User: The target is a cupin domain-containing protein from Bacteroidota, possibly just one domain of it: MKTLLISYAILASSLSGQLFAQHEHAATSSSPMKVSRTIILQQLLAEKGIDNREGQMLIVDYPPNSSSPAHRHPCPTFGYILEGEIESVFEGKTHVYKKGDSFYEFTNGLHSSARNTSSTVPAKLLVFFLAEPGKPTSVPEK

The starting binder is a nanobody: QVQLQESGGGLVQAGGSLRLSCAASGSNLSNSRMGWYRQAPGKQREFVAISQGDITKYAGSVKGRFTISRDNAKNTVYLQMNSLEPEDTAVYYCNVLDLQKEYWGQGTQVTVSA

Here is the predicted structure of the unmutated complex.
Amino acid sequence: MKTLLISYAILASSLSGQLFAQHEHAATSSSPMKVSRTIILQQLLAEKGIDNREGQMLIVDYPPNSSSPAHRHPCPTFGYILEGEIESVFEGKTHVYKKGDSFYEFTNGLHSSARNTSSTVPAKLLVFFLAEPGKPTSVPEK
Amino acid sequence: QVQLQESGGGLVQAGGSLRLSCAASGSNLSNSRMGWYRQAPGKQREFVAISQGDITKYAGSVKGRFTISRDNAKNTVYLQMNSLEPEDTAVYYCNVLDLQKEYWGQGTQVTVSA
Repeated sequence: MKTLLISYAILASSLSGQLFAQHEHAATSSSPMKVSRTIILQQLLAEKGIDNREGQMLIVDYPPNSSSPAHRHPCPTFGYILEGEIESVFEGKTHVYKKGDSFYEFTNGLHSSARNTSSTVPAKLLVFFLAEPGKPTSVPEK
Repeated sequence: QVQLQESGGGLVQAGGSLRLSCAASGSNLSNSRMGWYRQAPGKQREFVAISQGDITKYAGSVKGRFTISRDNAKNTVYLQMNSLEPEDTAVYYCNVLDLQKEYWGQGTQVTVSA
């Protein structure tokens, strides 16, 4: 079974706490929320020169203090920062991408770290994969 | 919620044919990617054939022998498997990728004897 981790909305305390947030906000859990991914466009391609590819566009949400484990994308990967900042370590090189920045990751490069270093501001990315049809777009490293 | 019902697996001699069916229910899937994956014992699950609209793609190992097709009126995807070889022995899974969710069938065993 393919493990597709869909983020859970773990905000029950925030919904019920909106009316009572003033009383003990500091006692709320400090565990980071998980990174979530939402496919917003997917299309098999049949155009000359790229008829062996499948396009996928995703929104990736990084809550405060969240991170992705080390992974590789078996496809060319293009990113754009919609909100916040992401610290990325790709093939041993560290870069902090800010809102409005874009990046490219070549096929099968090691993304050893991707994290939102802010304790308060969420980060959001638009990611585009030019993937092989029917194959995973992310493979865990280990 | 999409539900998938697979059928058509079984035991067949090398050189024979089988036709797998996967009936999908629950929503309009006309623009979803639908298809078949397989997993042999001790191996990773691998892509076999997928379709979206009029576009089809095949794994190299089955191209020319297998044909994917769809019946939109029945919301059903088919895999016609011809010239079967012992290496095609696997559990075959129906797969649907919709924008919000990926769905898998329970699998159907295909066994090809020499």

Where does it sit?

Reply: On a target strand around Leu41 to Leu44, the loop that follows, nearby Glu54, and the loop at Pro133 and Gly134. Both chains are numbered sequentially, without an antibody scheme. All structures and outcomes here are predictions, with no measured affinity behind them.

User: What do I50Y in CDR2 and L97Q and L99F in CDR3 do?

Reply: The variant scores far below the start. Binder Ile50 lies against target Leu44 and Pro133, Leu97 against target Gln42, and Leu99 against target Leu41. With these replaced, no reliable pose emerges. Tyrosine may crowd position 50, but the effects can't be separated.

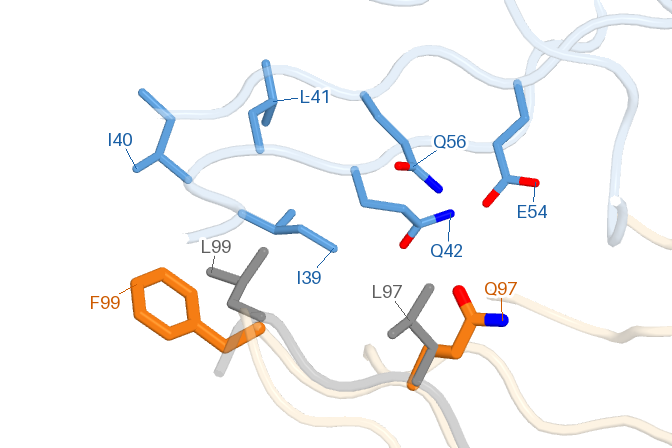
L99F and L97Q near target Leu41 and Gln42, with old side chains gray, new ones orange and target residues blue. Throughout, dashed lines are the polar contacts of just the one model drawn; the description keeps to bonds found in a majority of the models.

User: How about R33N in CDR1, with L99Y and E102F in CDR3?

Reply: It ranks far lower, and its placement is uncertain. In the start, binder Arg33 forms a salt bridge with target Glu54, while binder Glu102 has no lasting contact. Short, neutral asparagine cannot supply that charge pair, a plausible cause.

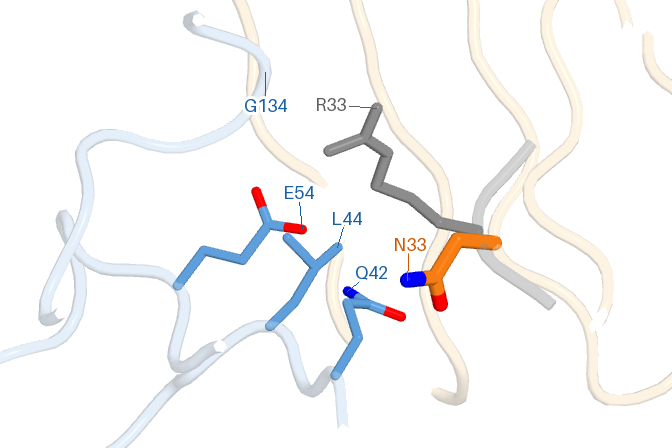
R33N beside target Gln42, Leu44 and Glu54.

User: And I50K with L99G?

Reply: This is a much poorer predicted binder, with no dependable pose. Lysine brings a charge to the nonpolar surface of target Leu44 and Pro133, and glycine removes the side chain that met target Leu41. Either could hurt.

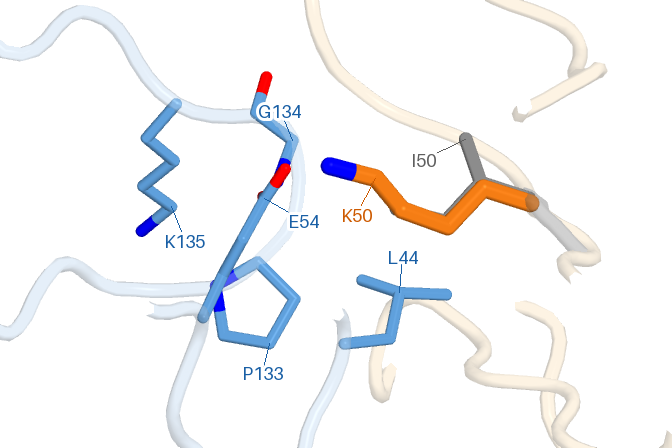
I50K near target Leu44 and Pro133.

User: What about I50G with L97F?

Reply: It scores above the start and becomes the working design. Where binder Leu97 met only target Gln42, phenylalanine spreads along target Ile39, Ile40, Leu41 and Gln42. Binder Gly50 just grazes target Leu44.

The pose shifts. Binder Gln52 gains a hydrogen bond to target Gln43, and framework Phe47 reaches target Pro133. Binder Tyr37 loses its hydrogen bond to the target Gly134 backbone, and Arg33 loses some packing but keeps its salt bridge. The broad ring probably suits this largely hydrophobic strand, with glycine perhaps allowing the shift.

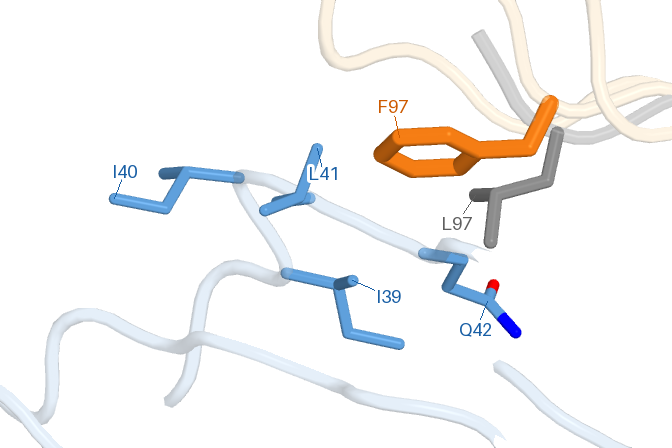
L97F along target Ile39 to Gln42.

User: How does R33N fare with F97I and Q100R?

Reply: Far below the working design. It gives up the salt bridge to target Glu54 and the ring on the strand, and adds a charge in CDR3 where binder Gln100 meets target Ile40. No clear pose remains to tell these apart.

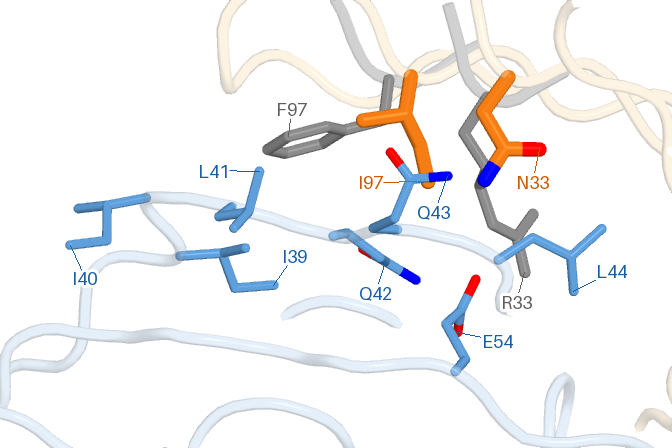
F97I and R33N with target Ile39 to Leu44 and Glu54.

User: What happens with D98F, L99N and E102F, all in CDR3?

Reply: The variant ranks higher and is the new working design. Binder Glu102 only brushed target Gln42, whereas phenylalanine rests on both it and target Ile39. Binder Phe97 lets go of target Ile40, and positions 98 and 99 make no persistent contact before or after. A second ring on the strand is the likeliest explanation, though E102F also appeared in an earlier, much poorer variant lacking Arg33, so context matters.

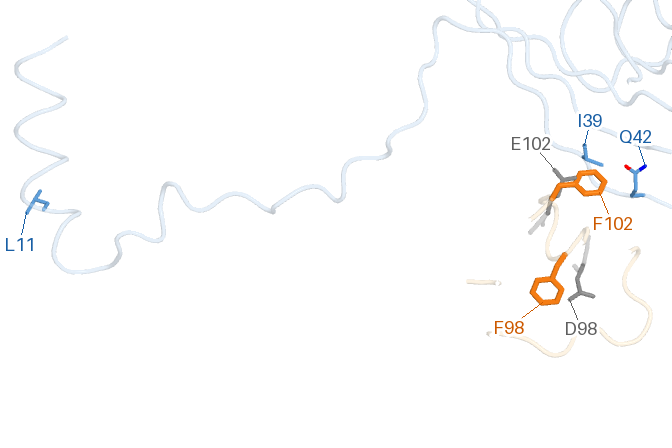
E102F and D98F, with target Leu11, Ile39 and Gln42.

User: And Q52V with I55L in CDR2?

Reply: It scores far lower, without a trustworthy pose. Binder Gln52 hydrogen-bonds to target Gln43 and the backbone of target Gln42 and Leu44, and valine's side chain cannot form such bonds. That seems more disruptive than swapping Ile55, which lies on target Leu44 and Ala46, for its isomer.

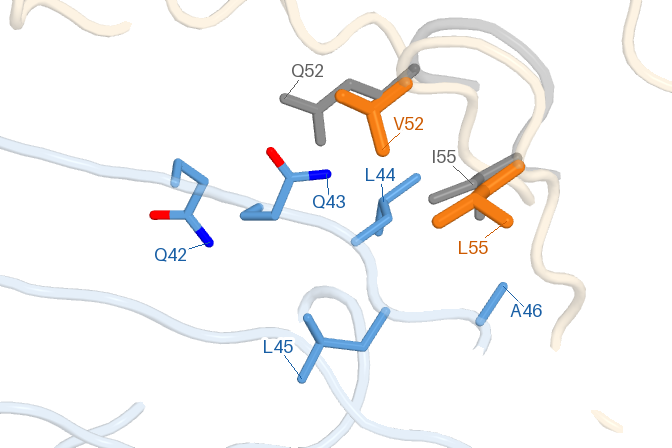
I55L and Q52V beside target Gln42 to Ala46.

User: What do L29V, N31G and S32K in CDR1 do?

Reply: They give a better predicted binder, and all carry forward into the working design. None of these positions holds a contact with the target before or after, so contacts don't explain the gain. An effect on the loop leading to binder Arg33 is conceivable.

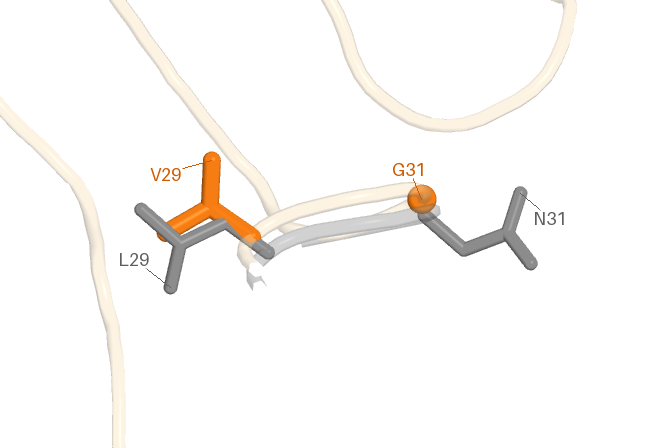
L29V and N31G, with no target residue close enough to draw.

User: How about R33Y, G50I and F102Y?

Reply: This ranks below the working design. Binder Tyr33 packs against target Gln42, Leu44 and Glu54, exchanging the salt bridge for a hydrogen bond to Glu54. Binder Ile50 rests on target Leu44, and Tyr102 keeps its packing while adding a hydrogen bond to target Gln42. The added contacts bring no net gain, perhaps because they don't repay the lost charge pair.

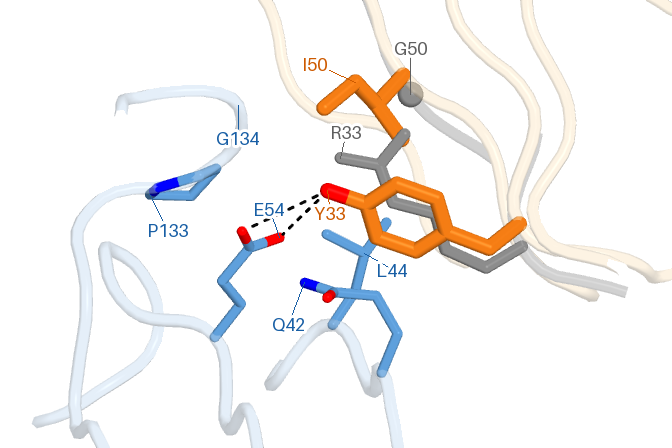
R33Y and G50I near target Gln42, Leu44 and Glu54.

User: And G50I with F97L?

Reply: Restoring these starting residues makes a much poorer predicted binder. Binder Ile50 regains target Leu44, but Leu97 touches target Gln42 without reaching Ile39, and binder Gln52 loses its hydrogen bond to target Gln43. Binder Lys57 gains one to the target Asp51 backbone. The previous variant also carried Ile50 and fell less, which suggests that losing Phe97 matters.

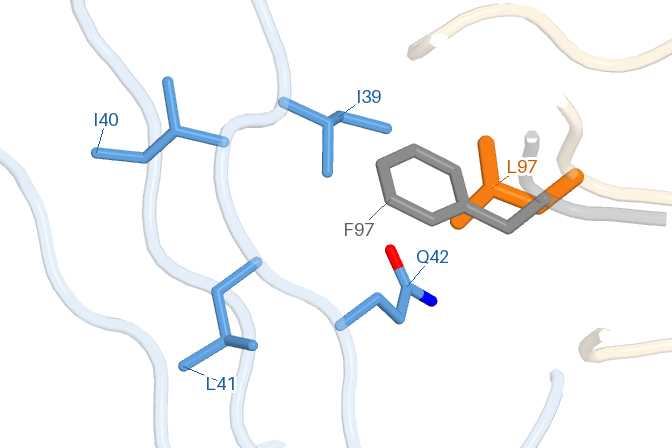
F97L beside target Ile39 to Gln42.

User: What about R33Q with F97Y?

Reply: It scores far below the working design and finds no convincing pose. Glutamine lacks the charge to pair with target Glu54, while tyrosine adds a hydroxyl to the ring lying on target Ile39 and Gln42. Either may be responsible.

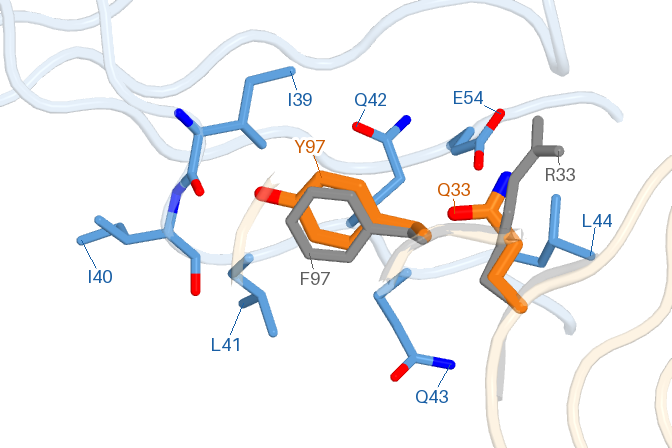
F97Y and R33Q with target Ile39 to Leu44 and Glu54.

User: How do G50S, F97G and F102W fare?

Reply: The variant ranks far lower, with its position unresolved. Of the binder rings on target Ile39 and Gln42, one vanishes and the other grows, while serine adds a polar group near target Leu44. Tryptophan may simply be unable to make up for an empty position 97.

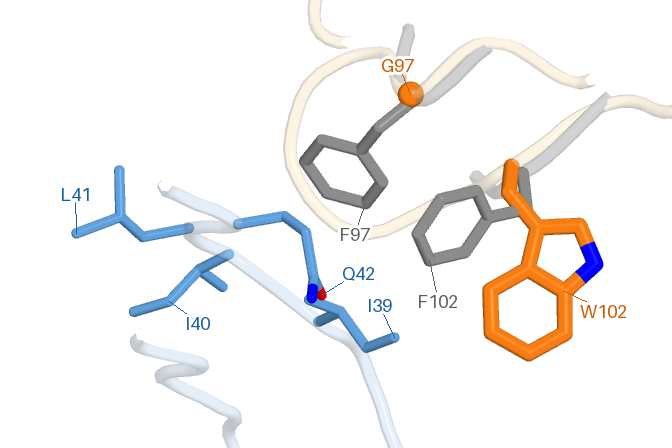
F102W and F97G near target Ile39 to Gln42.

User: And R33S, G50L and F97Y?

Reply: A much poorer predicted binder results, in a different pose. Binder Ser33 meets target Pro136, Leu50 meets target Gly134 and Lys135, and Tyr97 lies on target Pro74, Lys135 and Pro136. All have left their former partners, possibly because the salt bridge no longer holds the binder in place.

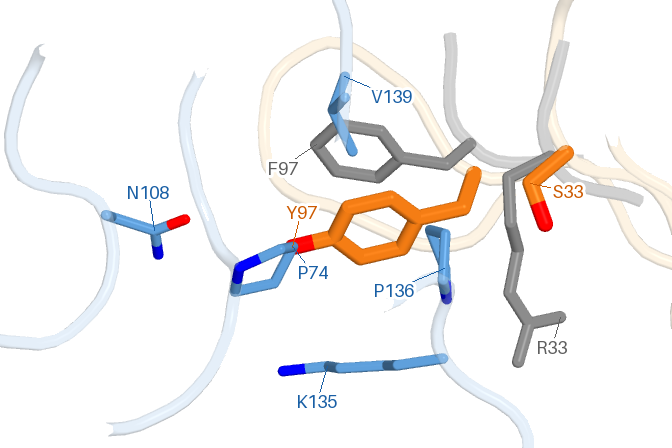
F97Y and R33S with target Pro74, Lys135 and Pro136.

User: What does K57L in CDR2 do with F97Q and F102N?

Reply: It scores far lower, and no pose stands out. Binder Lys57 hydrogen-bonds to the target Leu45 backbone and packs against target Pro133; leucine has no amine to offer. Both rings on target Ile39 also become polar amides, so support is probably lost at both ends of the site.

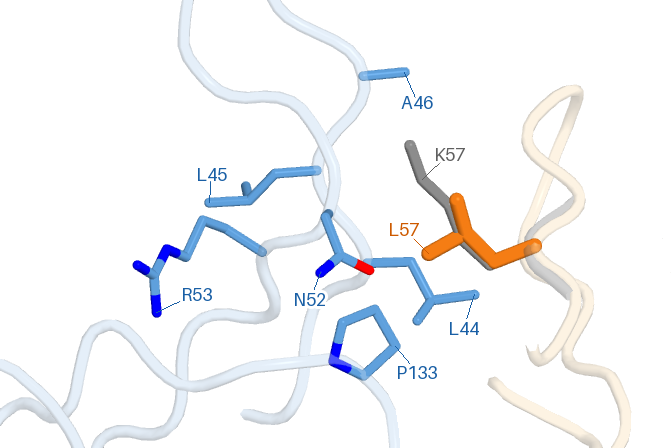
K57L near target Leu45 and Pro133.

User: How about R33I, F97W and Q100M?

Reply: This ranks far below the working design, with no reliable placement. Isoleucine offers target Glu54 no polar partner, tryptophan may be too bulky against target Ile39 and Gln42, and methionine replaces the binder glutamine now resting on target Thr38. None is tested alone.

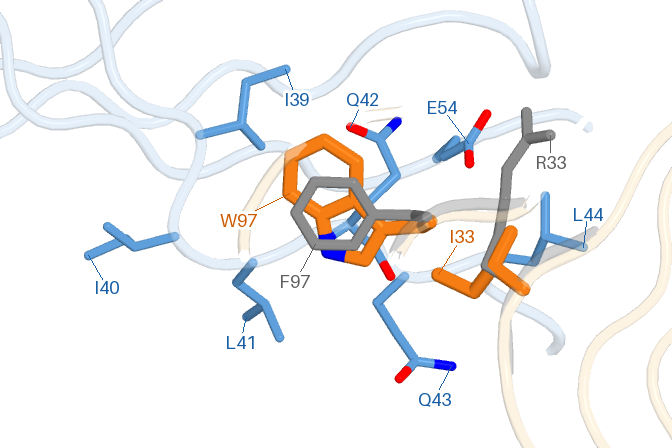
F97W and R33I with target Ile39 to Leu44 and Glu54.

User: And G50D, I55Y and K57L?

Reply: The variant scores far below the working design and docks differently. Binder Asp50 makes no lasting contact, Tyr55 leaves target Leu44 and Ala46 for Ser68 and Pro69, and Leu57 moves to target Val35, Ser36 and Arg37. Adding charge and bulk near target Leu44 while removing the lysine's hydrogen bond may dislodge CDR2.

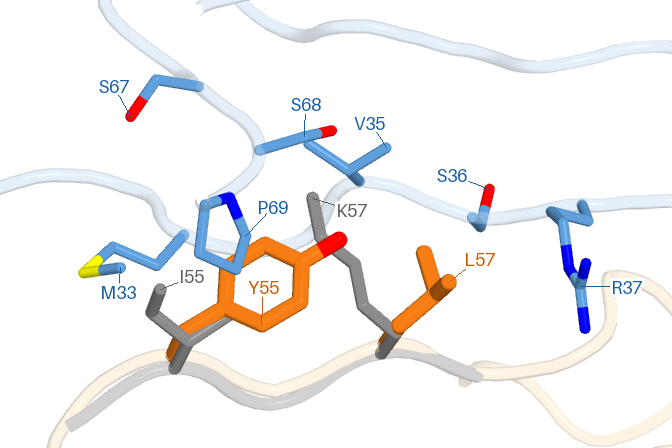
K57L and I55Y with target Val35 to Arg37, Ser68 and Pro69.

User: What happens with R33Q and F102L?

Reply: It is a far poorer predicted binder, lacking a settled pose. The charge facing target Glu54 goes, as does a ring on target Ile39 and Gln42. Binder Phe97 remains, so it appears insufficient by itself.

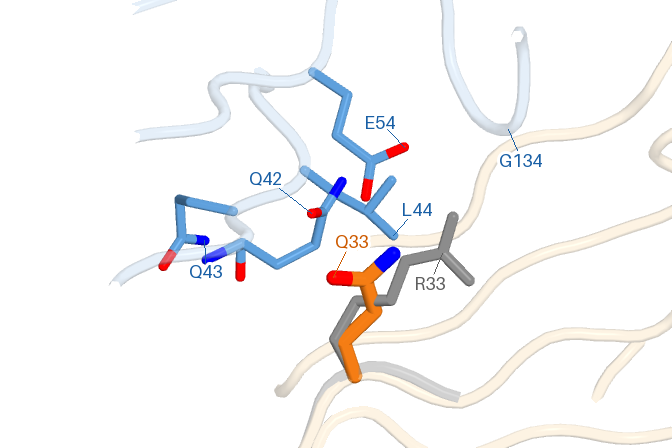
R33Q near target Gln42 and Glu54.

User: What about K32I, I55R and F97R?

Reply: It ranks far lower, and the pose is uncertain. Binder Lys32 has no regular contact to lose, but the arginines put charges where the binder met target Leu44, Ala46 and Ile39. Those nonpolar side chains probably make poor partners for them.

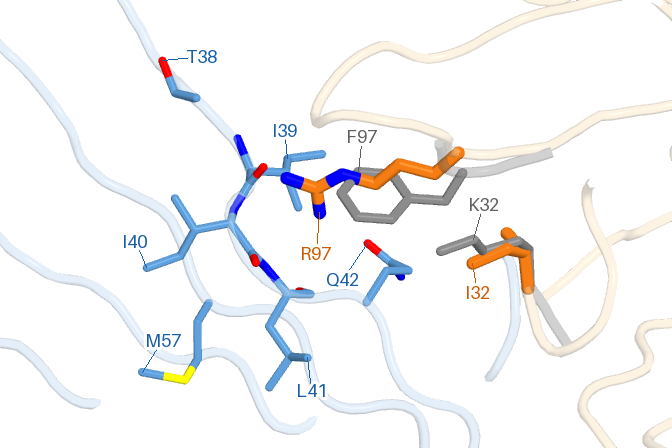
F97R and K32I, with target Thr38 to Gln42.

User: Which design is best overall?

Reply: The one carrying L29V, N31G, S32K, I50G, L97F, D98F, L99N and E102F. It ranks far higher than the start, with moderate confidence in its predicted interface.

Its sequence is: QVQLQESGGGLVQAGGSLRLSCAASGSNVSGKRMGWYRQAPGKQREFVAGSQGDITKYAGSVKGRFTISRDNAKNTVYLQMNSLEPEDTAVYYCNVFFNQKFYWGQGTQVTVSA

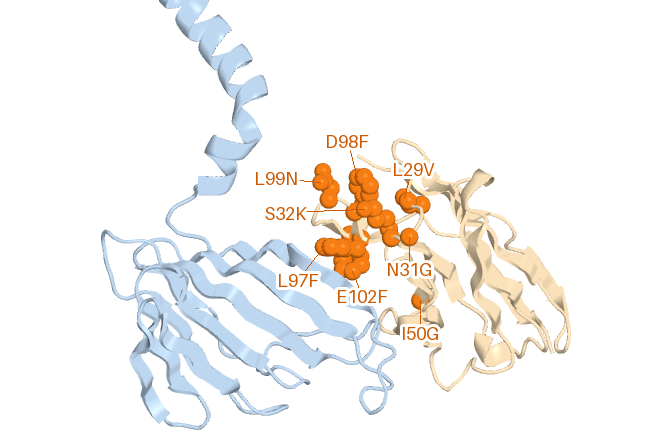
The final complex, with the target pale blue, the binder pale orange and side chains that differ from the start as orange spheres.

User: What does this target want from a binder?

Reply: The predictions favor phenylalanines at binder positions 97 and 102, covering target Ile39 and Gln42, and arginine at 33, paired with target Glu54. In CDR2 they favor glycine at 50, glutamine at 52 to hydrogen-bond along target Gln42 to Leu44, hydrophobic isoleucine at 55 on target Leu44 and Ala46, and lysine at 57 reaching the target Leu45 backbone. Framework Tyr37 and Phe47 cover the target loop at Pro133 and Gly134, and binder Gln100 rests on target Thr38.

Because substitutions always come in groups, each preference is an inference. Still, the predictions argue against neutralizing binder Arg33, replacing Phe97 even with another aromatic, removing the hydrogen-bonding groups at 52 and 57, or placing charges against the target's hydrophobic strand.